# Shaping a minibinder against a Microbacterium polyketide cyclase family protein

The target is the Microbacterium protein "Polyketide cyclase / dehydrase and lipid transport".

Target sequence: MYSFRTIWRVAAPAETVRAELTRVAARESGGWWPGFRVVEPASLEPGSVVRVVVTAPFGYRLRVALEVTEATDRTVAARSTGDLEGAGRVEISSEGSGSAVRFTWEVAARRRWMRASGPVLRPVFALAHALVMRAGERGLRRAVASGVRKPANASGDPGDSSAAG

Starting binder: MSEELKKIANNLLEAFLIGGVPEPVAKKITAMVIKALEEGEDALEIYEHILEEFEEEAKHESPKMRKVAKLFKKMKKQLKKYRKKRKAKQ

Predicted complex (target, then binder):
């Protein structure tokens, strides 16, 4: 059993981040998360199933089905099946002018060799998970910094100059 | 490959074999970890912290895992040395 907790901090409003999670699941994002590939897209609504391949930087691949169990303006939760079985949750909160994105994952690895050698392999899987998540944080930070995905909430500022870049 | 990374690779492979990982899998995983460490400072920093946590856990798990903990300690020393050298060249 692996228990992972990760916090991303990004310079974008929470609603912008939440919308980007929906775009990732629908395979409508700009591909900013290089270790998290959606192979069967879906809406982020309870009951929907998003199928993904999680790839660590050195080519290790895990096939996972994520059944959405909760989806609000600030929370997405899913049940995981496939190579990793368990549950995951994302909670988004405002921090100043930006956001904190809190991931929790509690999963058991289902591949036989991962189970049989668990104690000595735990540092490797922890590293692989951390690298995938770090790449995701960097990718999201870059995506929102480009200015092409500025929030369209109550401020409604159309003066974005990202077309110059 | 740097001398430090060669030592880390050897210690990591030995730890996997002590832990019961089949040798072909242990070699593949070792190569994958070394490649990740060569490619990014993020991997180096993250892995150093991971090794600290798992060394402490391994000490208390079993006599076999105490041997693994000694290898983790050696890997931490080599990882710190490698990071210092790499940072100085940036």
């Amino acid at each position: 059993m692996y228990s992972f907790r990760t916090i991303w901090r990004v310079a974008a409003p929470a609603e912008t981040v939440r919308a980007e999670l929906t775009r990732v699941a629908a395979r409508e994002s700009g591909g900013w998360w290089p270790g998290f590939r959606v192979v069967e897209p879906a809406s982020l609504e309870p009951g929907s199933v998003v199928r993904v391949v999680v790839t660590a930087p050195f080519g290790y691949r895990l096939r996972v089905a994520l059944e959405v169990t909760e989806a609000t303006d600030r929370t997405v939760a899913a049940r995981s099946t496939g190579d990793l079985e368990g549950a995951g949750r994302v909670e988004i909160s405002s921090e100043g002018s930006g956001s904190a994105v809190r991931f929790t994952w509690e999963v058991a690895a289902r591949r036989r060799w991962m189970r049989a050698s668990g104690p000595v392999l735990r540092p490797v899987f922890a590293l692989a998970h951390a690298l995938v998540m770090r790449a995701g944080e960097r990718g999201l930070r870059r995506a929102v910094a480009s200015g092409v995905r500025k929030p369209a909430n109550a401020s409604g500022d159309p003066g974005d100059s990202s077309a110059a870049g | 490959m740097s001398e430090e990374l060669k030592k880390i690779a050897n210690n990591l492979l030995e730890a996997f074999l002590i832990g019961g990982v089949p040798e072909p899998v242990a070699k593949k995983i070792t190569a994958m970890v070394i490649k990740a460490l060569e490619e990014g400072e993020d991997a180096l920093e993250i892995y150093e912290h991971i090794l600290e946590e798992f060394e402490e856990e391994a000490k208390h798990e079993s006599p076999k895992m105490r041997k693994v903990a000694k290898l983790f300690k050696k890997m931490k020393k080599q990882l710190k040395k490698y990071r210092k050298k790499r940072k100085a060249k940036q």

Nothing here is measured: every structure and every effect on binding is a prediction.

## Helices 2 and 3 and their surroundings

Step 1. Which is predicted to bind more tightly, M32A/D42E or the reference (the best design so far, here the starting binder)?

Result: Neither; they look equivalent, so the reference stays. In binder helix 2, A32 keeps methionine's contact with target F58 but cannot reach Y60. In helix 3, E42 preserves the negative charge and the salt bridges to target R134 and R138.

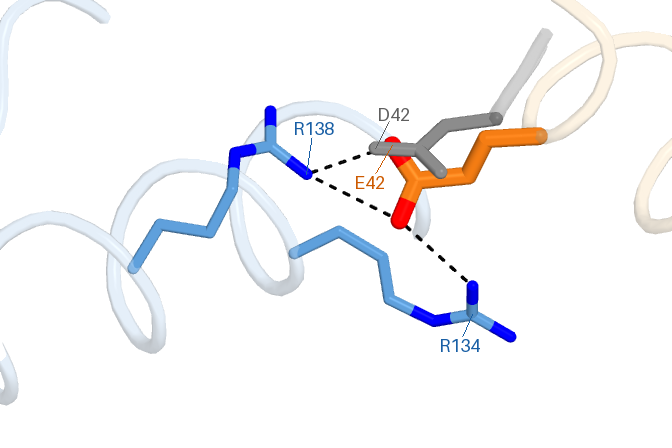
D42E beside target R134 and R138, with the old side chain gray, the new one orange and target residues blue. The close-ups each come from a single predicted structure, whose polar contacts are dashed; a bond that most other predictions lack is treated as absent in the text.

Step 2. Is predicted binding lost with G19A/M32H?

Result: Yes, it declines. A19 in binder helix 1 settles against target V120. H32 leaves target Y60 for P57, F58 and G59, hydrogen bonding to the F58 backbone. Meanwhile, binder V21 loses target L121. The contacts do not reveal which substitution is responsible.

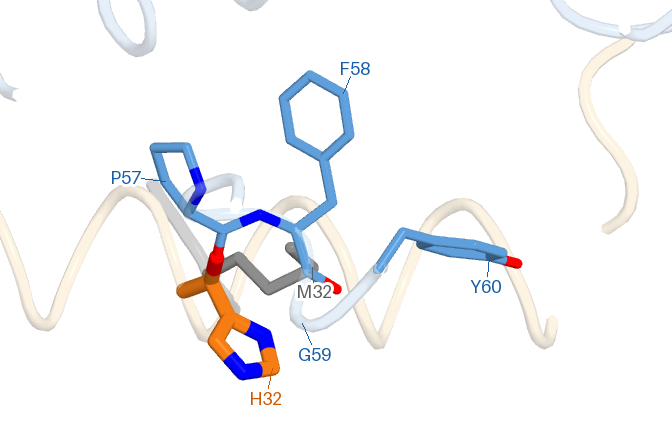
M32H beside target P57, F58, G59 and Y60.

Step 3. What is the expected binding consequence of A43I/F54V?

Result: Decline. In helix 3, position 43 trades target L131 for A130 and R134, while the smaller V54 still meets target R122 and P123. The binder shifts, and its V25 and I29 leave target W113, a plausible cost.

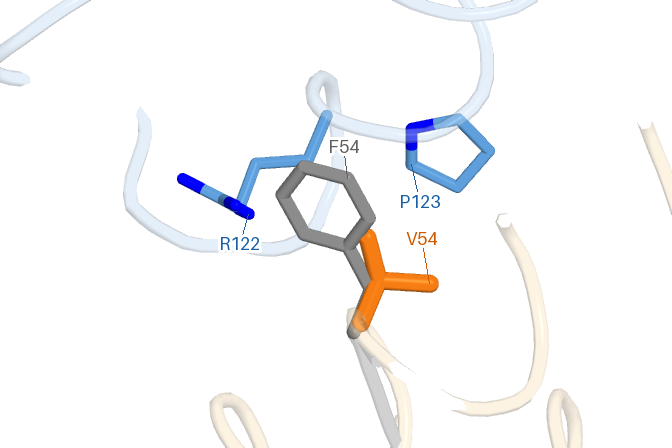
F54V near target R122 and P123, with the old binder laid onto the new pose.

Step 4. I50F: keep or toss, on predicted binding?

Result: Toss; binding worsens. Binder I50 in helix 3 rests against target P123, A126 and L127, whereas phenylalanine retains only A126. The rigid ring probably fits this nonpolar patch less well.

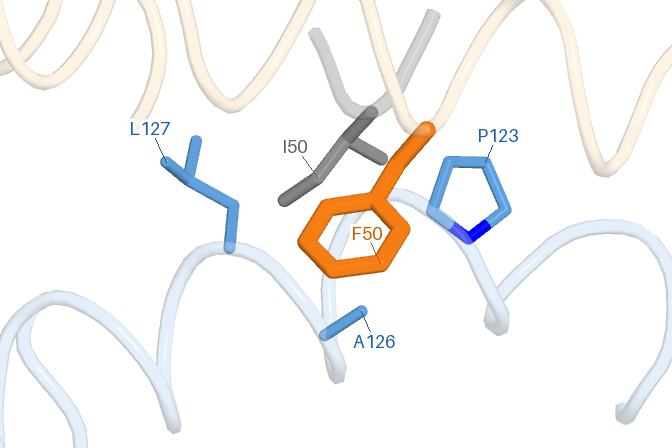
I50F beside target P123, A126 and L127.

Step 5. Between Y47F and the reference, which has the tighter modelled binding?

Result: Y47F, which becomes the reference. This helix 3 ring keeps target L127 and loosens from P123, while binder I29 loses target W113. No new contact explains the gain; perhaps removing the hydroxyl suits the nonpolar surroundings.

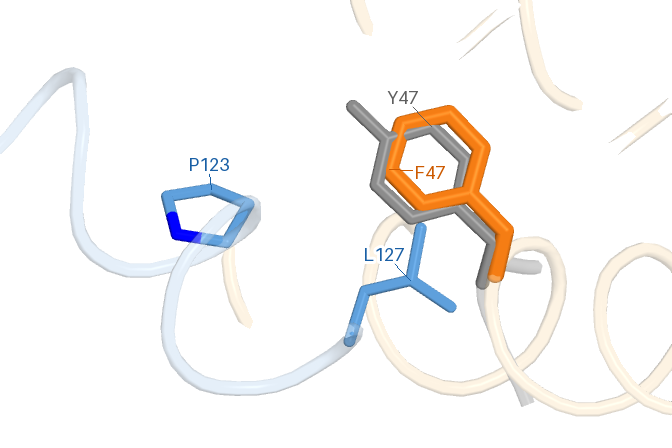
Y47F beside target P123 and L127.

## The nonpolar face around target V120 and V124

Step 6. Does G19D/V33F cost predicted binding?

Result: Yes, binding weakens. D19 reaches target G118 and hydrogen bonds to the V120 backbone. In helix 2, F33 adds target F58 and L127 to valine's contact with V124, but binder I29 loses V124. Crowding by the ring or partial burial of the charge may be to blame.

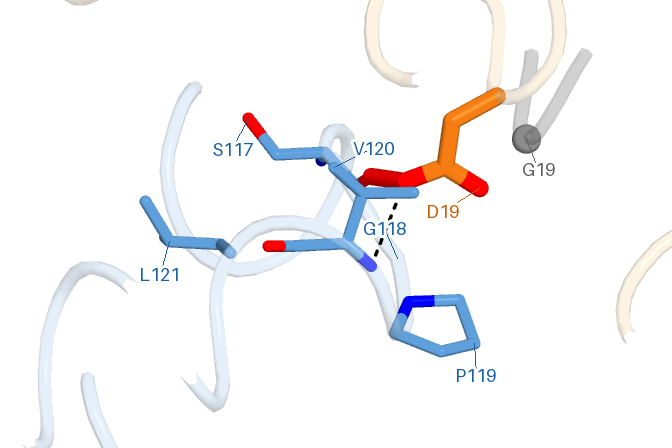
G19D beside target residues S117 through L121.

Step 7. What verdict describes the predicted effect of F16I/I50A on binding?

Result: None. The reference stays. In helix 1, I16 keeps target L121 but gives up V120 and V124, and A50 holds only target P123. Binder L51 now meets P123 too, which may partly compensate for the smaller side chains.

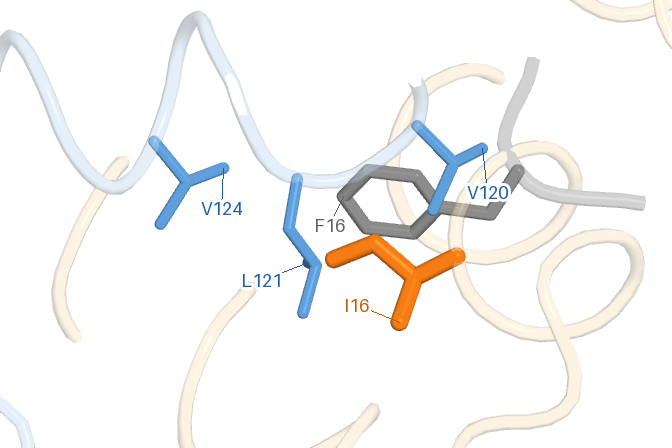
F16I beside target V120, L121 and V124.

Step 8. M32G/L44A/F72Y: keep or toss?

Result: Keep; predicted binding improves, and all three enter the reference. In helix 4, Y72 stays against target P123 and adds a hydrogen bond to the V120 backbone. G32 only grazes target F58, and binder position 44 has no lasting target contact before or after. The hydrogen bond may help, but no substitution is tested alone.

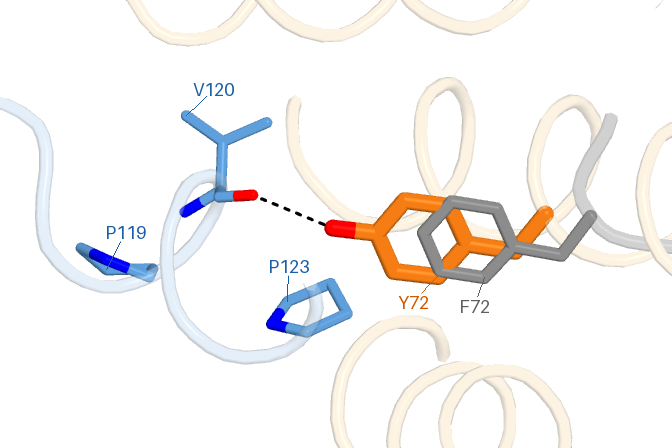
F72Y beside target P119, V120 and P123.

Step 9. Which is expected to bind more tightly, A15V/V33K/A43M or the reference?

Result: The reference, by a wide margin. Binder V33 sits against target F58 and V124, while K33 merely brushes several nonpolar residues that probably suit its charge poorly. V15 in helix 1 remains peripheral, and M43 engages target L131 and R134. Binder F16, V21 and I29 each lose a nonpolar partner.

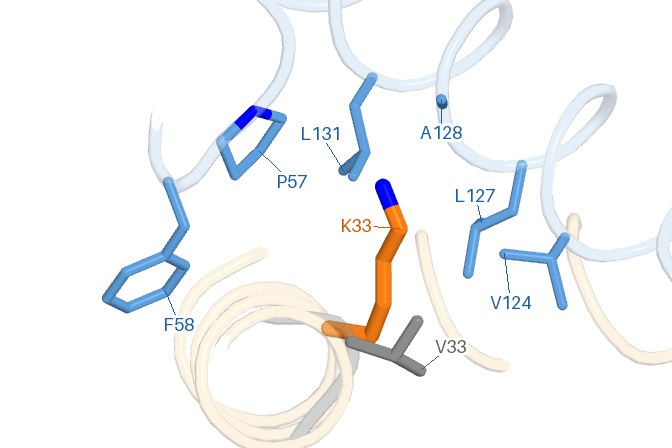
V33K among target P57, F58, V124, L127, A128 and L131.

Step 10. Is modelled binding lost with G32W/I50Y/L51M?

Result: No, it is preserved, and the reference stays. W32 spreads from target P57 and F58 to V124, L127, A128 and L131. However, Y50 loses target L127, M51 eases off target P123, and binder D42 loses its salt bridge to target R138. Gains and losses may cancel.

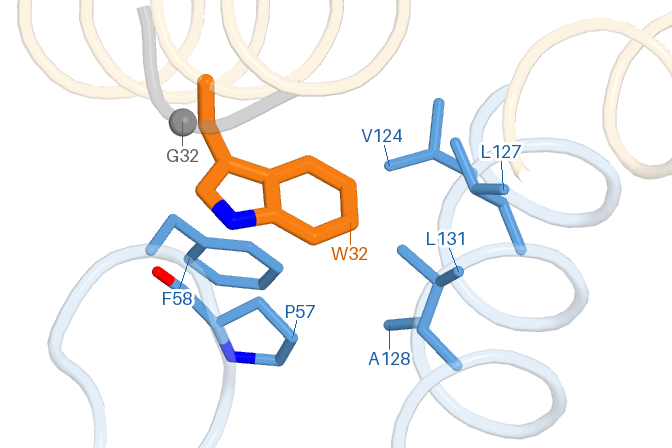
G32W among target P57, F58, V124, L127, A128 and L131.

## The interface rims and the patch at target P123

Step 11. What does K28Q/D42F/A43K mean for predicted binding?

Result: Decline. F42 trades both salt bridges for contact with target L127 and L131, while K43 brings a positive charge near target R134. In helix 2, Q28 loses target Y60. Poorer charge matching is a likely contributor.

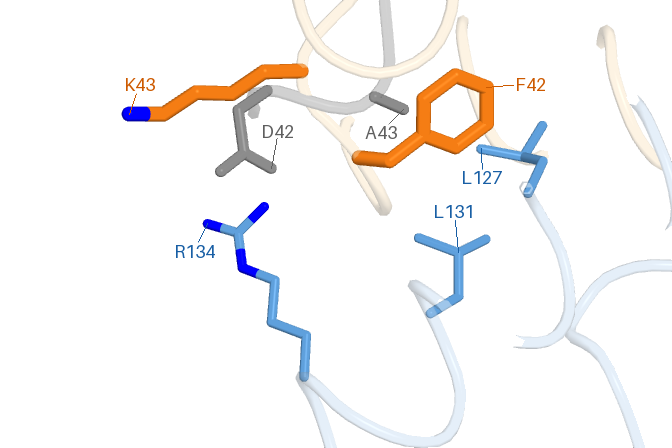
D42F/A43K near target L127, L131 and R134, with the old binder laid onto the new pose.

Step 12. I50V/Y72K: keep or toss?

Result: Toss; computed binding worsens. The shorter V50 no longer reaches target L127. K72 hydrogen bonds to the backbone of target P119 instead of V120 and gives up the ring's contact with P123. Thinner nonpolar packing may explain the drop.

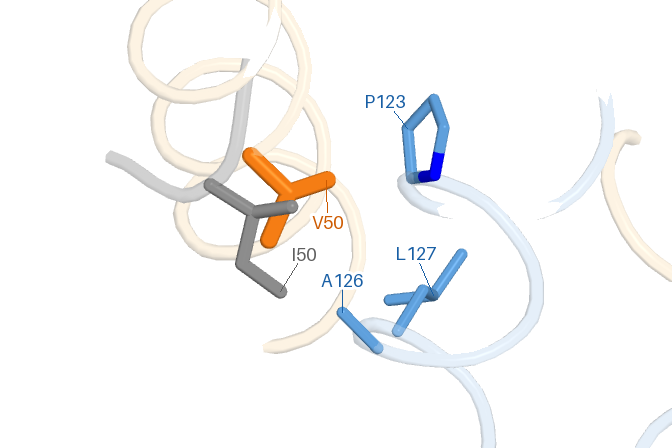
I50V beside target P123, A126 and L127.

Step 13. Does K28R or the reference have the tighter predicted binding?

Result: Neither, so K28 stays. Arginine leaves target Y60 and only skims F58, while binder V21 gains a backbone hydrogen bond to target S117. Either positive side chain seems acceptable here.

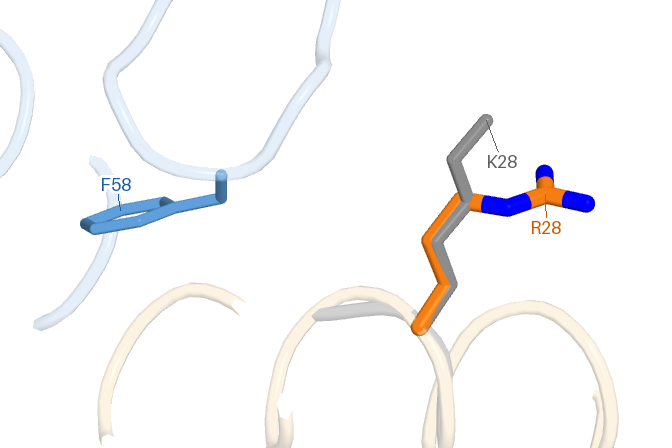
K28R near target F58, with the old binder laid onto the new pose.

Step 14. Is binding expected to suffer with V33W/L51V?

Result: Yes, it declines. W33 keeps target F58 and V124 and adds P57, L127, A128 and L131. Yet V51 loses target P123, and binder F16 loses target V120. The bulky ring may disturb the neighbouring fit despite covering more surface.

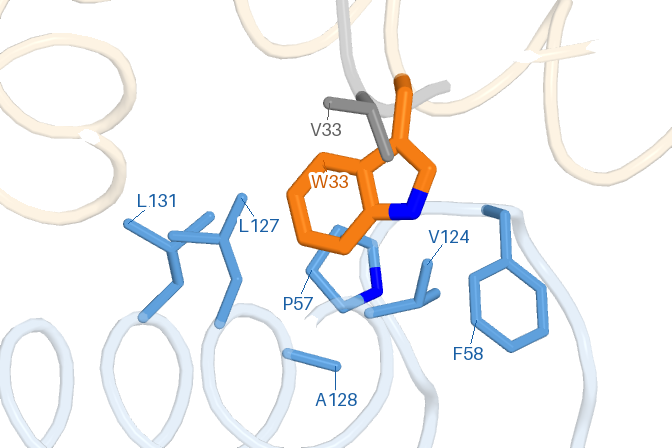
V33W among target P57, F58, V124, L127, A128 and L131.

Step 15. Which word sums up the predicted binding consequence of D42E/L51R?

Result: Improvement. Both join the reference. The longer E42 keeps both salt bridges and also lies against target R134, while R51 leaves target P123. Binder G20 and V21 gain backbone hydrogen bonds to target S117, and binder V25 meets target Y60, although binder Y72 loses its hydrogen bond. D42E brings no gain alongside M32A in step 1, so the credit here is uncertain.

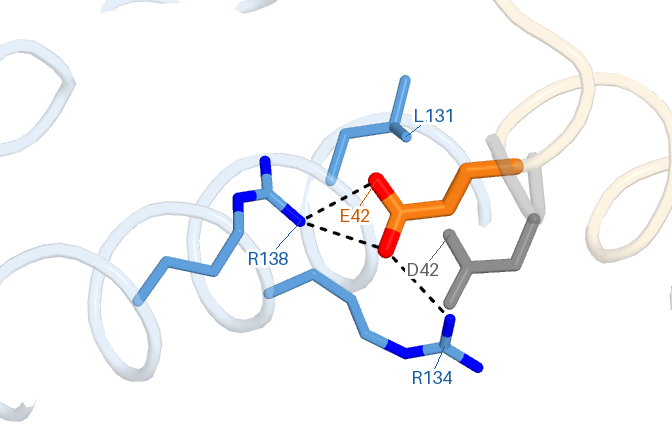
D42E beside target L131, R134 and R138.

## The whole interface

The best design carries M32G/D42E/L44A/Y47F/L51R/F72Y. It is predicted to bind far better than the start, with a confidently modelled interface.

Final binder: MSEELKKIANNLLEAFLIGGVPEPVAKKITAGVIKALEEGEEAAEIFEHIREEFEEEAKHESPKMRKVAKLYKKMKKQLKKYRKKRKAKQ

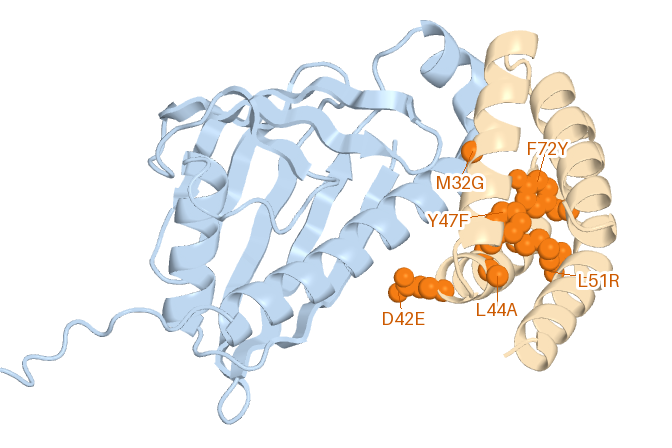
The final complex, with the target pale blue, the binder pale orange and side chains that differ from the start as orange spheres.

What does this target want from a binder?

The predictions favor a broad nonpolar face. Binder F16, V21, M65 and V68 cover target P119, V120, L121 and V124. Binder V25 and I29 meet target W113 and the F58/Y60 region, while binder I46, F47, I50, F54 and Y72 follow the target helix around P123 and L127. Phenylalanine over tyrosine at 47 is the only gain isolated to one substitution.

At the rim, the models favor an acid at binder position 42, facing target R134 and R138; binder E61 similarly pairs with target R122. Binder position 32 tolerates very different sizes, and 51 need not touch the target.

The predictions argue against phenylalanine at binder position 50. With less certainty, since these changes come in combinations, they also disfavor lysine at 72, removing the charge at 42, and enlarging the binder's small G19, V33 or A43.